The target was the sporulation protein YqfC from Candidatus Epulonipiscium sp., or possibly one domain of it.

Target sequence: MRRKKRVVPKPETSQEVKKKMANWFEIPKEVVLDLPVLTLMGQEEIHIENYKGMIEYNEERMRVSTTCGILKIEGRGLHLKMMTTENLIITGTLLRIEYMG

The binder was an antibody Fv, numbered sequentially along each chain: VH: DVQLQESGPSLVKPSQTLSLTCSVTGDSDSVNAVSWIRKFPGNRLEYMGYVDNGDDPYYNPSLKSRISITRDTSKNQYYLDLNSVTTEDTATYYCANLELEYWGQGTLVTVSA VL: DIVLTQSPATLSVTPGNSVSLSCRASQSIIILLHWYQQKSHESPRLLIKFASESVSGIPSRFSGSGSGTDFTLSINSVETEDFGMYFCQQGLGTPWTFGGGTKLEIK

Predicted structure:
């Protein structure tokens, strides 16, 4: 199930304060901290929610910026099936998924 | 909030190495990689590269034999080294986060004999 | 490299009027197009990300549109503080590239 994004927005708020507010209001951390949510469907498809940007894109390799670091995806026939401001769907033969950090 | 600040010499002689430091303060945990960008006289911007928290750099191919971007994780500092500079490397140098959302103030580096 | 062509190079406008700035990519960049403002002696300031997404702290008179290869930054009712340089930047293909800029100046 894809989660709805719930954020207590305060752009000047430190990450520490955001974590405290999330715990106080029982809001999931991934909503407050804009954490990436990865959903793998076998070896064929990955859904990435709450990404920051696309750094590298080709049929063998993709690098995606997230709040948890750069996510490196390697494989064969990689294809960007869908891209919105918040969501990515990458298809192909997924061989390696690694946070670079 | 995140703050980035460039530091280093403002004058470098041709053939020397241009070395700059980017210091990241404030909410530094939100910065997963630091980018370097330069602006030439005449308002042309060039993305130079980045280094991430896994020490896996990316370099613009136009600079690939001359550039090194590194970091010191204990100091939240990131370093740009550009070797064998010429007057064509005269530019304002900026550091920014990977997404280019937070930028330093920039530092003008003049390459002159 | 993906080339971004901005037009016009210079745009003269009377404060209070609205303007549109163009950025065209040499190949599709989907929606990975970002807009920056840079005033004299300042760092670039992110205005719009992902072609049309607003950025916190940016006045609502700034808006973006487009996808694929053709992108537009619109400034509704230009204010005197808006004069300066505007750059588009693509974030899809490495190396990331910037457009040549549009200078917005008082008429």
């Amino acid at each position: 199930m894809r989660r709805k994004k719930r954020v207590v927005p305060k752009p000047e708020t430190s990450q520490e304060v955001k974590k405290k507010m999330a715990n106080w209001f029982e809001i999931p951390k991934e909503v407050v901290l804009d954490l990436p949510v990865l959903t793998l469907m076998g070896q064929e498809e990955i859904h990435i929610e709450n990404y920051k940007g696309m750094i590298e894109y080709n049929e063998e390799r993709m690098r995606v910026s997230t709040t948890c670091g750069i996510l490196k995806i390697e494989g064969r026939g990689l294809h960007l099936k869908m891209m919105t401001t918040e969501n990515l769907i990458i298809t192909g033969t997924l061989l390696r998924i690694e946070y670079m950090g | 909030d995140v703050q980035l600040q460039e530091s280093g010499p403002s004058l470098v002689k041709p053939s020397q190495t241009l070395s700059l430091t980017c210091s990241v303060t404030g909410d530094s945990d939100s910065v997963n990689a630091v980018s370097w960008i330069r602006k030439f006289p005449g308002n042309r911007l060039e993305y130079m590269g980045y280094v991430d928290n896994g020490d896996d750099p990316y370099y613009n191919p136009s600079l690939k034999s001359r550039i090194s971007i590194t970091r010191d994780t204990s100091k939240n500092q990131y370093y740009l080294d550009l070797n064998s500079v010429t007057t064509e490397d005269t530019a304002t140098y900026y550091c920014a986060n990977l997404e280019l959302e937070y930028w330093g103030q920039g530092t003008l580096v003049t390459v002159s004999a | 490299d993906i080339v971004l062509t901005q037009s016009p190079a210079t745009l003269s406008v009377t404060p209070g009027n609205s303007v549109s700035l163009s950025c065209r990519a040499s190949q599709s960049i989907i929606i990975l197009l970002h807009w920056y403002q840079q005033k004299s002696h300042e760092s670039p300031r992110l205005l719009i990300k992902f072609a049309s997404e607003s950025v916190s702290g940016i006045p609502s008179r700034f808006s973006g549109s487009g996808s694929g290869t053709d992108f537009t930054l619109s400034i509704n009712s230009v204010e005197t503080e808006d004069f300066g340089m505007y750059f588009c930047q693509q974030g899809l293909g490495t190396p990331w590239t910037f457009g040549g800029g549009t200078k917005l100046e008082i008429k």

The site comprised the target's strand residues Lys52 to Tyr57, Arg63, Ser65, Ile70, Leu80 and Met83, with loop residues including Tyr51, Thr66, Thr84 and Thr85. All structures and binding outcomes here were computed, not measured. The starting design could not be placed on the target with confidence.

Light-chain Phe50Tyr, in CDR-L2, was predicted to be deleterious. It added a hydroxyl to the ring, but neither version docked reliably, so contacts could not explain the difference. The starting design was kept.

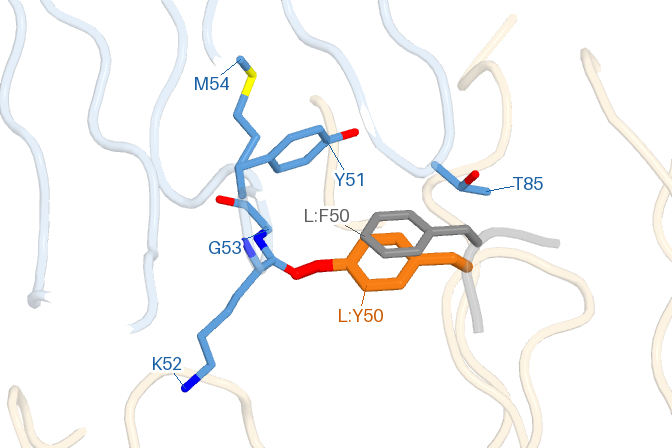
Light-chain Phe50Tyr near target Tyr51, Met54 and Thr85, with the old side chain gray, the new one orange and target residues blue. Each close-up shows one of several predicted models, with close polar atoms joined by dashes; a bond that most other predictions lack is treated as absent in the text.

With light-chain Trp96Ile, in CDR-L3, computed binding went down. A broad aromatic ring gave way to a smaller branched side chain, and the placement remained too uncertain to suggest a cause.

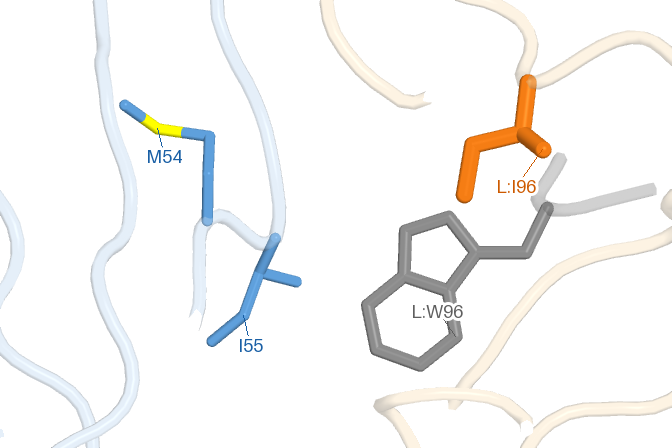
Light-chain Trp96Ile beside target Met54 and Ile55.

Heavy-chain Asp29Asn (CDR-H1) with light-chain Gly91Ala (CDR-L3) came out behind the starting design in the prediction. One removed a charge and the other added a methyl group, but there was still no dependable interface to interpret.

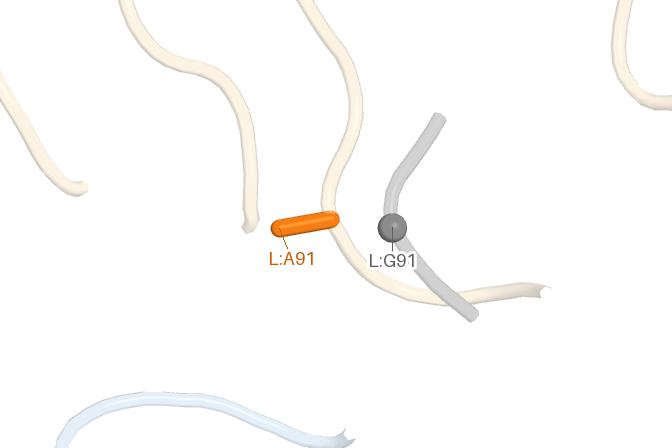
Light-chain Gly91Ala, with no target residue close enough to draw.

Light-chain Gly93Asn, in CDR-L3, was predicted to boost binding greatly. The Fv now took a defined position, with the asparagine resting against target Tyr57 and hydrogen-bonding to its backbone. Glycine has no side chain to offer, so the amide plausibly anchored the loop to an exposed strand edge. This variant became the best design so far.

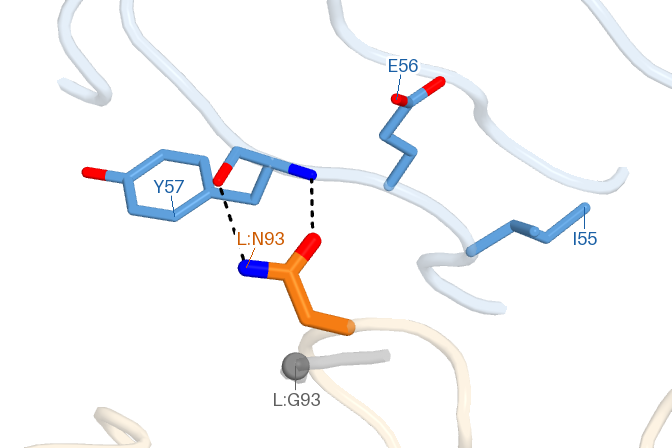
Light-chain Gly93Asn beside target Ile55, Glu56 and Tyr57.

The variant with heavy-chain Gly54Tyr (CDR-H2) and Leu98Tyr (CDR-H3) was expected to be a much weaker binder. The glycine had only grazed target Gly101, while the leucine had nestled against target Ile55 and Ile70. With both tyrosines, the docking became unreliable. A large ring may have crowded that aliphatic patch, though either mutation could have been responsible.

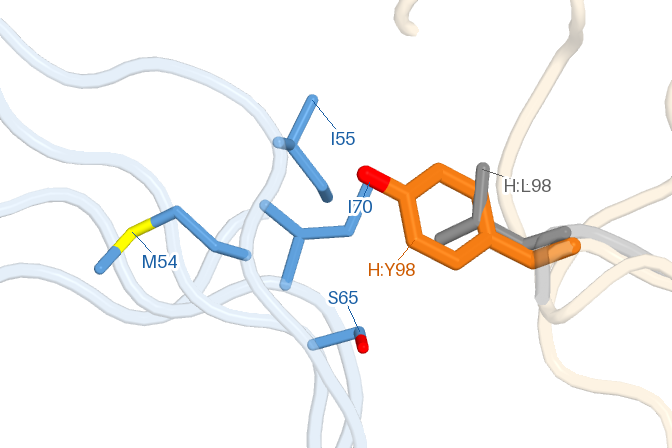
Heavy-chain Leu98Tyr, laid onto the earlier design's pose, with target Met54, Ile55, Ser65 and Ile70.

Heavy-chain Glu101Asp (CDR-H3) together with light-chain Thr94Val (CDR-L3) was predicted to be beneficial. Neither acid made steady contact with the target. Valine, like threonine, lay against target Ile55 and formed a backbone-to-backbone hydrogen bond with it. Trading a hydroxyl for a methyl may have suited that nonpolar neighbor, but the contacts showed no gain, and heavy-chain Asn32 lost a hydrogen bond to the target's Thr67 backbone. Both mutations were carried forward.

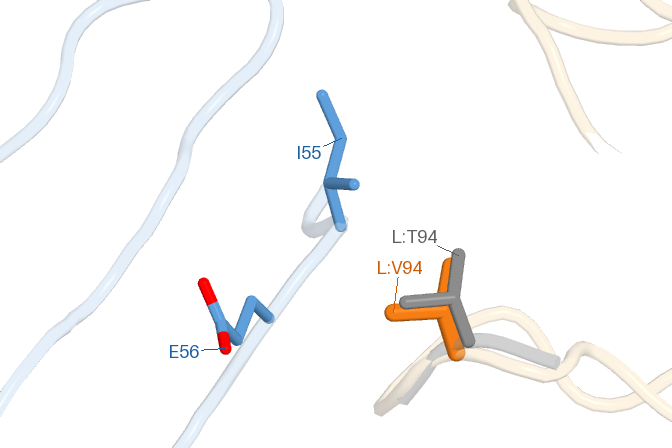
Light-chain Thr94Val beside target Ile55 and Glu56.

Computed binding fell sharply with light-chain Leu92Met and Val94His, both in CDR-L3. The leucine had leaned on target Tyr57, and the valine had held target Ile55 through both backbone and side chain. The variant could no longer be placed reliably. A larger, polar histidine perhaps disturbed the backbone pairing, although the methionine's share was unknown.

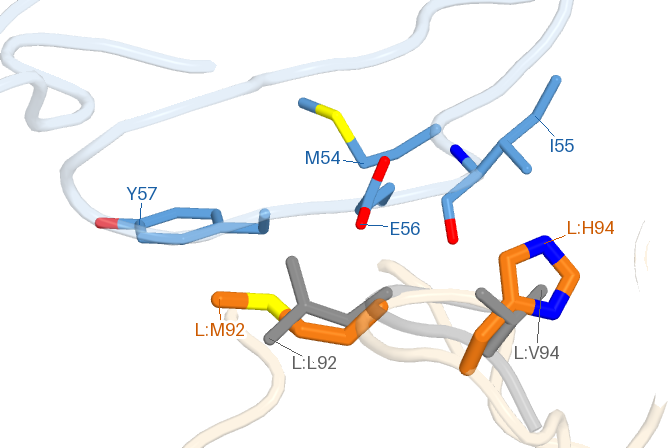
Light-chain Val94His and Leu92Met, laid onto the earlier design's pose, with target Met54, Ile55, Glu56 and Tyr57.

Heavy-chain Asn32Pro (CDR-H1) and Leu98Arg were predicted to diminish binding. The asparagine had hydrogen-bonded to the target's Thr66 backbone and touched Gly69, whereas proline made no lasting contact. Arginine kept target Ile70 and gained a hydrogen bond to Ser65 but let go of Ile55, and heavy-chain Asp52 lost touch with Ile70. The new polar contact apparently did not repay these losses.

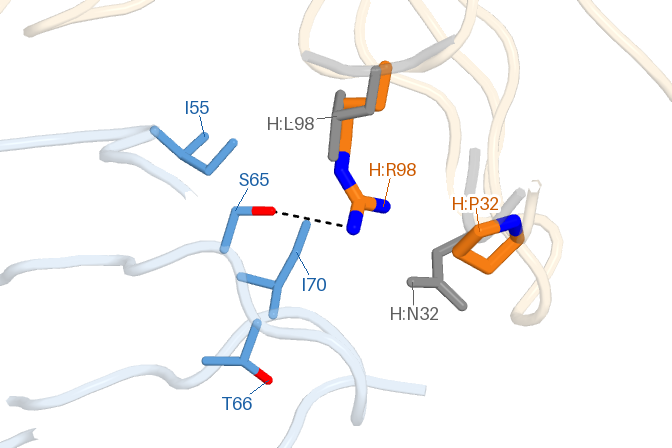
Heavy-chain Leu98Arg and Asn32Pro, the old binder laid onto the new pose, with target Ile55, Ser65, Thr66 and Ile70.

Light-chain Ile30Phe and Leu32Ala, in CDR-L1, came out ahead in the prediction. Phenylalanine kept the isoleucine's contacts with target Leu80 and Met83 and also reached Tyr57. Alanine gave up target Met54 but retained Met83, which light-chain Phe50 now touched as well. Enlarging one side chain while trimming its neighbor may have seated the loop better on this hydrophobic surface. The pair, whose effects were not separated, joined the best design so far.

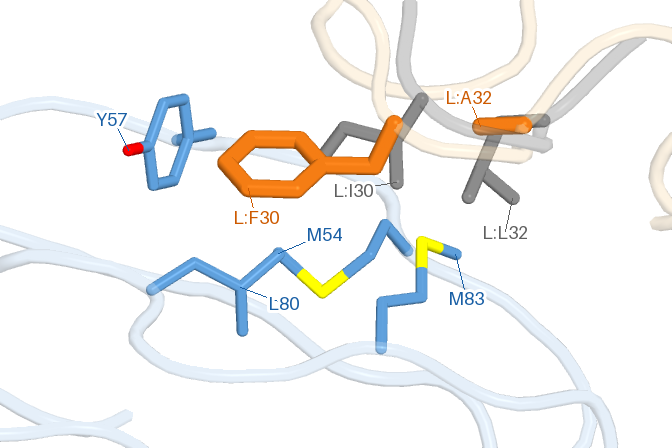
Light-chain Ile30Phe and Leu32Ala with target Met54, Tyr57, Leu80 and Met83.

Heavy-chain Ser28Val and Ser30Arg, in CDR-H1, were predicted to be neutral. Position 28 made no steady target contact either way, and arginine, like serine, only brushed target Lys52. Both seemed too peripheral to matter, and neither was kept.

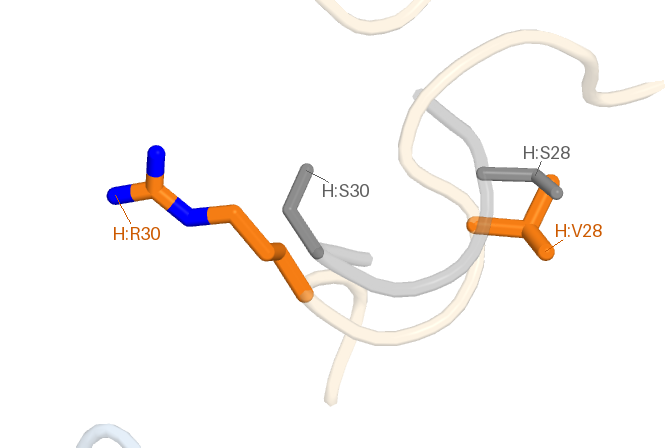
Heavy-chain Ser30Arg and Ser28Val, with no target residue close enough to draw.

Light-chain Phe30His with Trp96Phe left computed binding about level. Histidine still met target Leu80 and Met83 but not Tyr57. Phenylalanine covered target Ile55 as tryptophan had, and light-chain Leu92 picked up target Met54. Smaller rings thus appeared tolerable, at least together, but the best design so far stood.

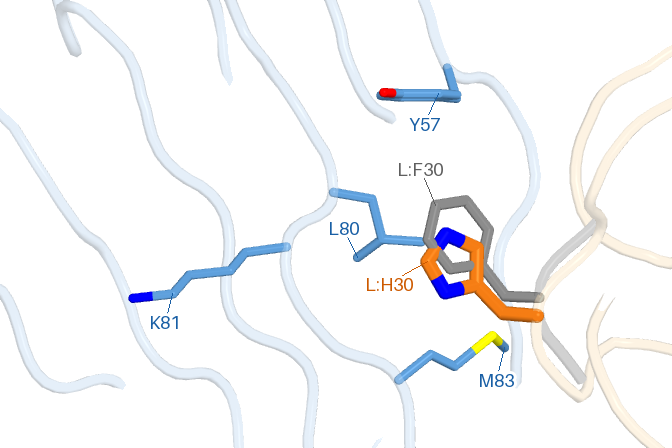
Light-chain Phe30His with target Tyr57, Leu80, Lys81 and Met83.

Combining heavy-chain Gly54Tyr with light-chain Phe30Met gave what was expected to be a weaker binder. The tyrosine lay against target Met100 and Gly101, where glycine had hardly reached, but heavy-chain Asp52 lost target Ile70. Methionine kept target Leu80 and Met83 and exchanged Tyr57 for Met82. Losing Tyr57 seemed an incomplete explanation, since the histidine variant had lost it too. The tyrosine may instead have displaced CDR-H2.

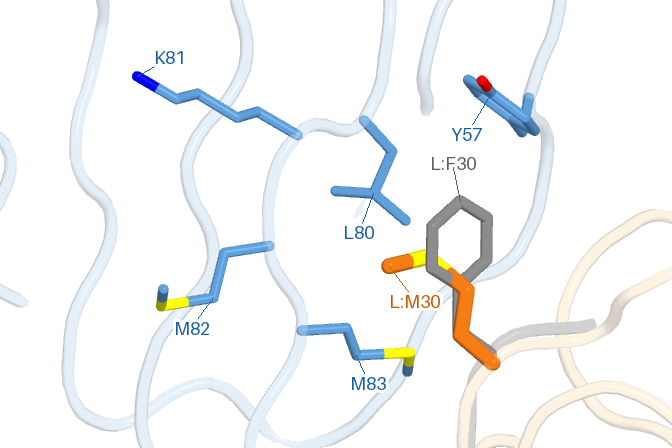
Light-chain Phe30Met with target Tyr57, Leu80, Lys81, Met82 and Met83.

Light-chain Ile29Val (CDR-L1) and Phe50Leu made little difference to predicted binding. Valine lost the isoleucine's faint contact with target Met83. Leucine retained target Thr85 but gave up Tyr51 and Met83, suggesting that the ring's extra reach was dispensable here. Neither mutation was adopted.

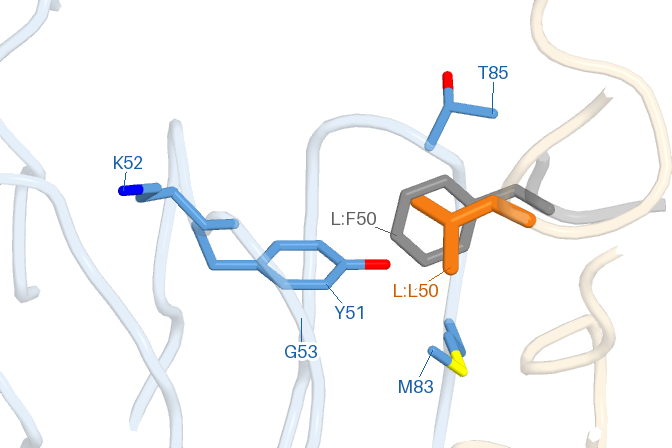
Light-chain Phe50Leu with target Tyr51, Lys52, Gly53, Met83 and Thr85.

Heavy-chain Ser30Gly with light-chain Asn93Asp was predicted to be neutral. Where serine had skimmed target Lys52, the glycine's backbone hydrogen-bonded to it. Aspartate reproduced the asparagine's contacts with target Glu56 and Tyr57, including the hydrogen bond to the Tyr57 backbone. An acceptor oxygen, which both side chains carry, was probably the useful feature. The best design so far was unchanged.

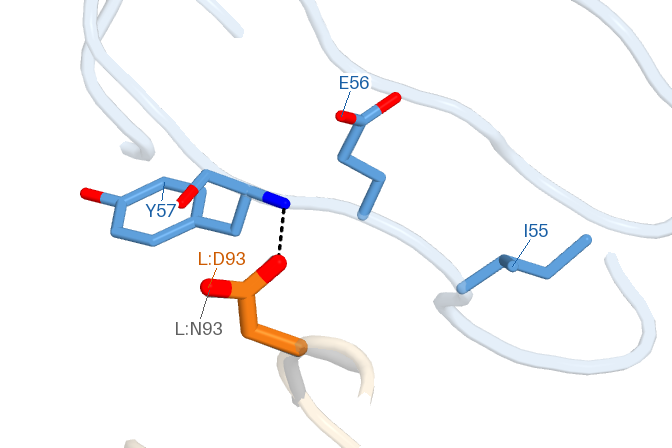
Light-chain Asn93Asp beside target Ile55, Glu56 and Tyr57.

Heavy-chain Leu98Tyr and Glu99Ser, in CDR-H3, came out far behind in the prediction. Tyrosine lost target Ile70 and scarcely reached Ile55. The glutamate had lain along target Lys52, forming a salt bridge with it and a hydrogen bond to Ser65, and the short, uncharged serine kept none of this. A new salt bridge from heavy-chain Asp52 to target Arg63 evidently could not compensate.

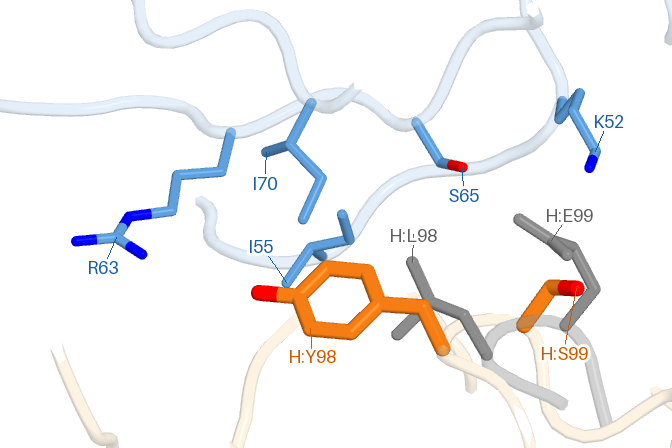
Heavy-chain Leu98Tyr and Glu99Ser with target Lys52, Ile55, Arg63, Ser65 and Ile70.

The best design overall carried heavy-chain Glu101Asp and light-chain Ile30Phe, Leu32Ala, Gly93Asn and Thr94Val. It was expected to be a much stronger binder than the starting design, and its interface was modelled with confidence.

Final sequence: VH: DVQLQESGPSLVKPSQTLSLTCSVTGDSDSVNAVSWIRKFPGNRLEYMGYVDNGDDPYYNPSLKSRISITRDTSKNQYYLDLNSVTTEDTATYYCANLELDYWGQGTLVTVSA VL: DIVLTQSPATLSVTPGNSVSLSCRASQSIFIALHWYQQKSHESPRLLIKFASESVSGIPSRFSGSGSGTDFTLSINSVETEDFGMYFCQQGLNVPWTFGGGTKLEIK

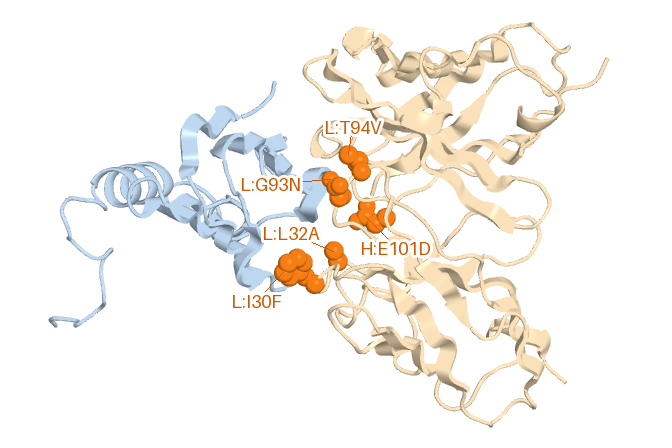
The final complex, with the target pale blue, the binder pale orange and side chains that differ from the start as orange spheres.

The predictions favored a binder that gripped the target's Ile55 to Tyr57 strand with CDR-L3. That meant a short hydrogen-bond acceptor, asparagine or aspartate, at light-chain 93, and a compact valine at light-chain 94, paired backbone to backbone with Ile55. Light-chain Leu92 flanked target Tyr57, while an aromatic ring at light-chain 96 and heavy-chain Tyr50 and Leu98 surrounded Ile55. Around target Leu80 and Met83, the favored combination was a ring at light-chain 30 and a small residue at 32, with light-chain Ile31 and phenylalanine or leucine at 50 extending toward Thr85. Heavy-chain Glu99 supplied a long acidic side chain for target Lys52 and Ser65, and heavy-chain Asn32 a hydrogen bond to the Thr66 backbone.

The predictions disfavored tyrosine or arginine at heavy-chain 98, tyrosine at heavy-chain 54, proline at heavy-chain 32, serine at heavy-chain 99, histidine at light-chain 94 and methionine at light-chain 30 or 92, though each was tried only alongside another mutation. Tyrosine at light-chain 50 and isoleucine at light-chain 96 were individually unfavorable, but only in the starting design, whose placement was uncertain.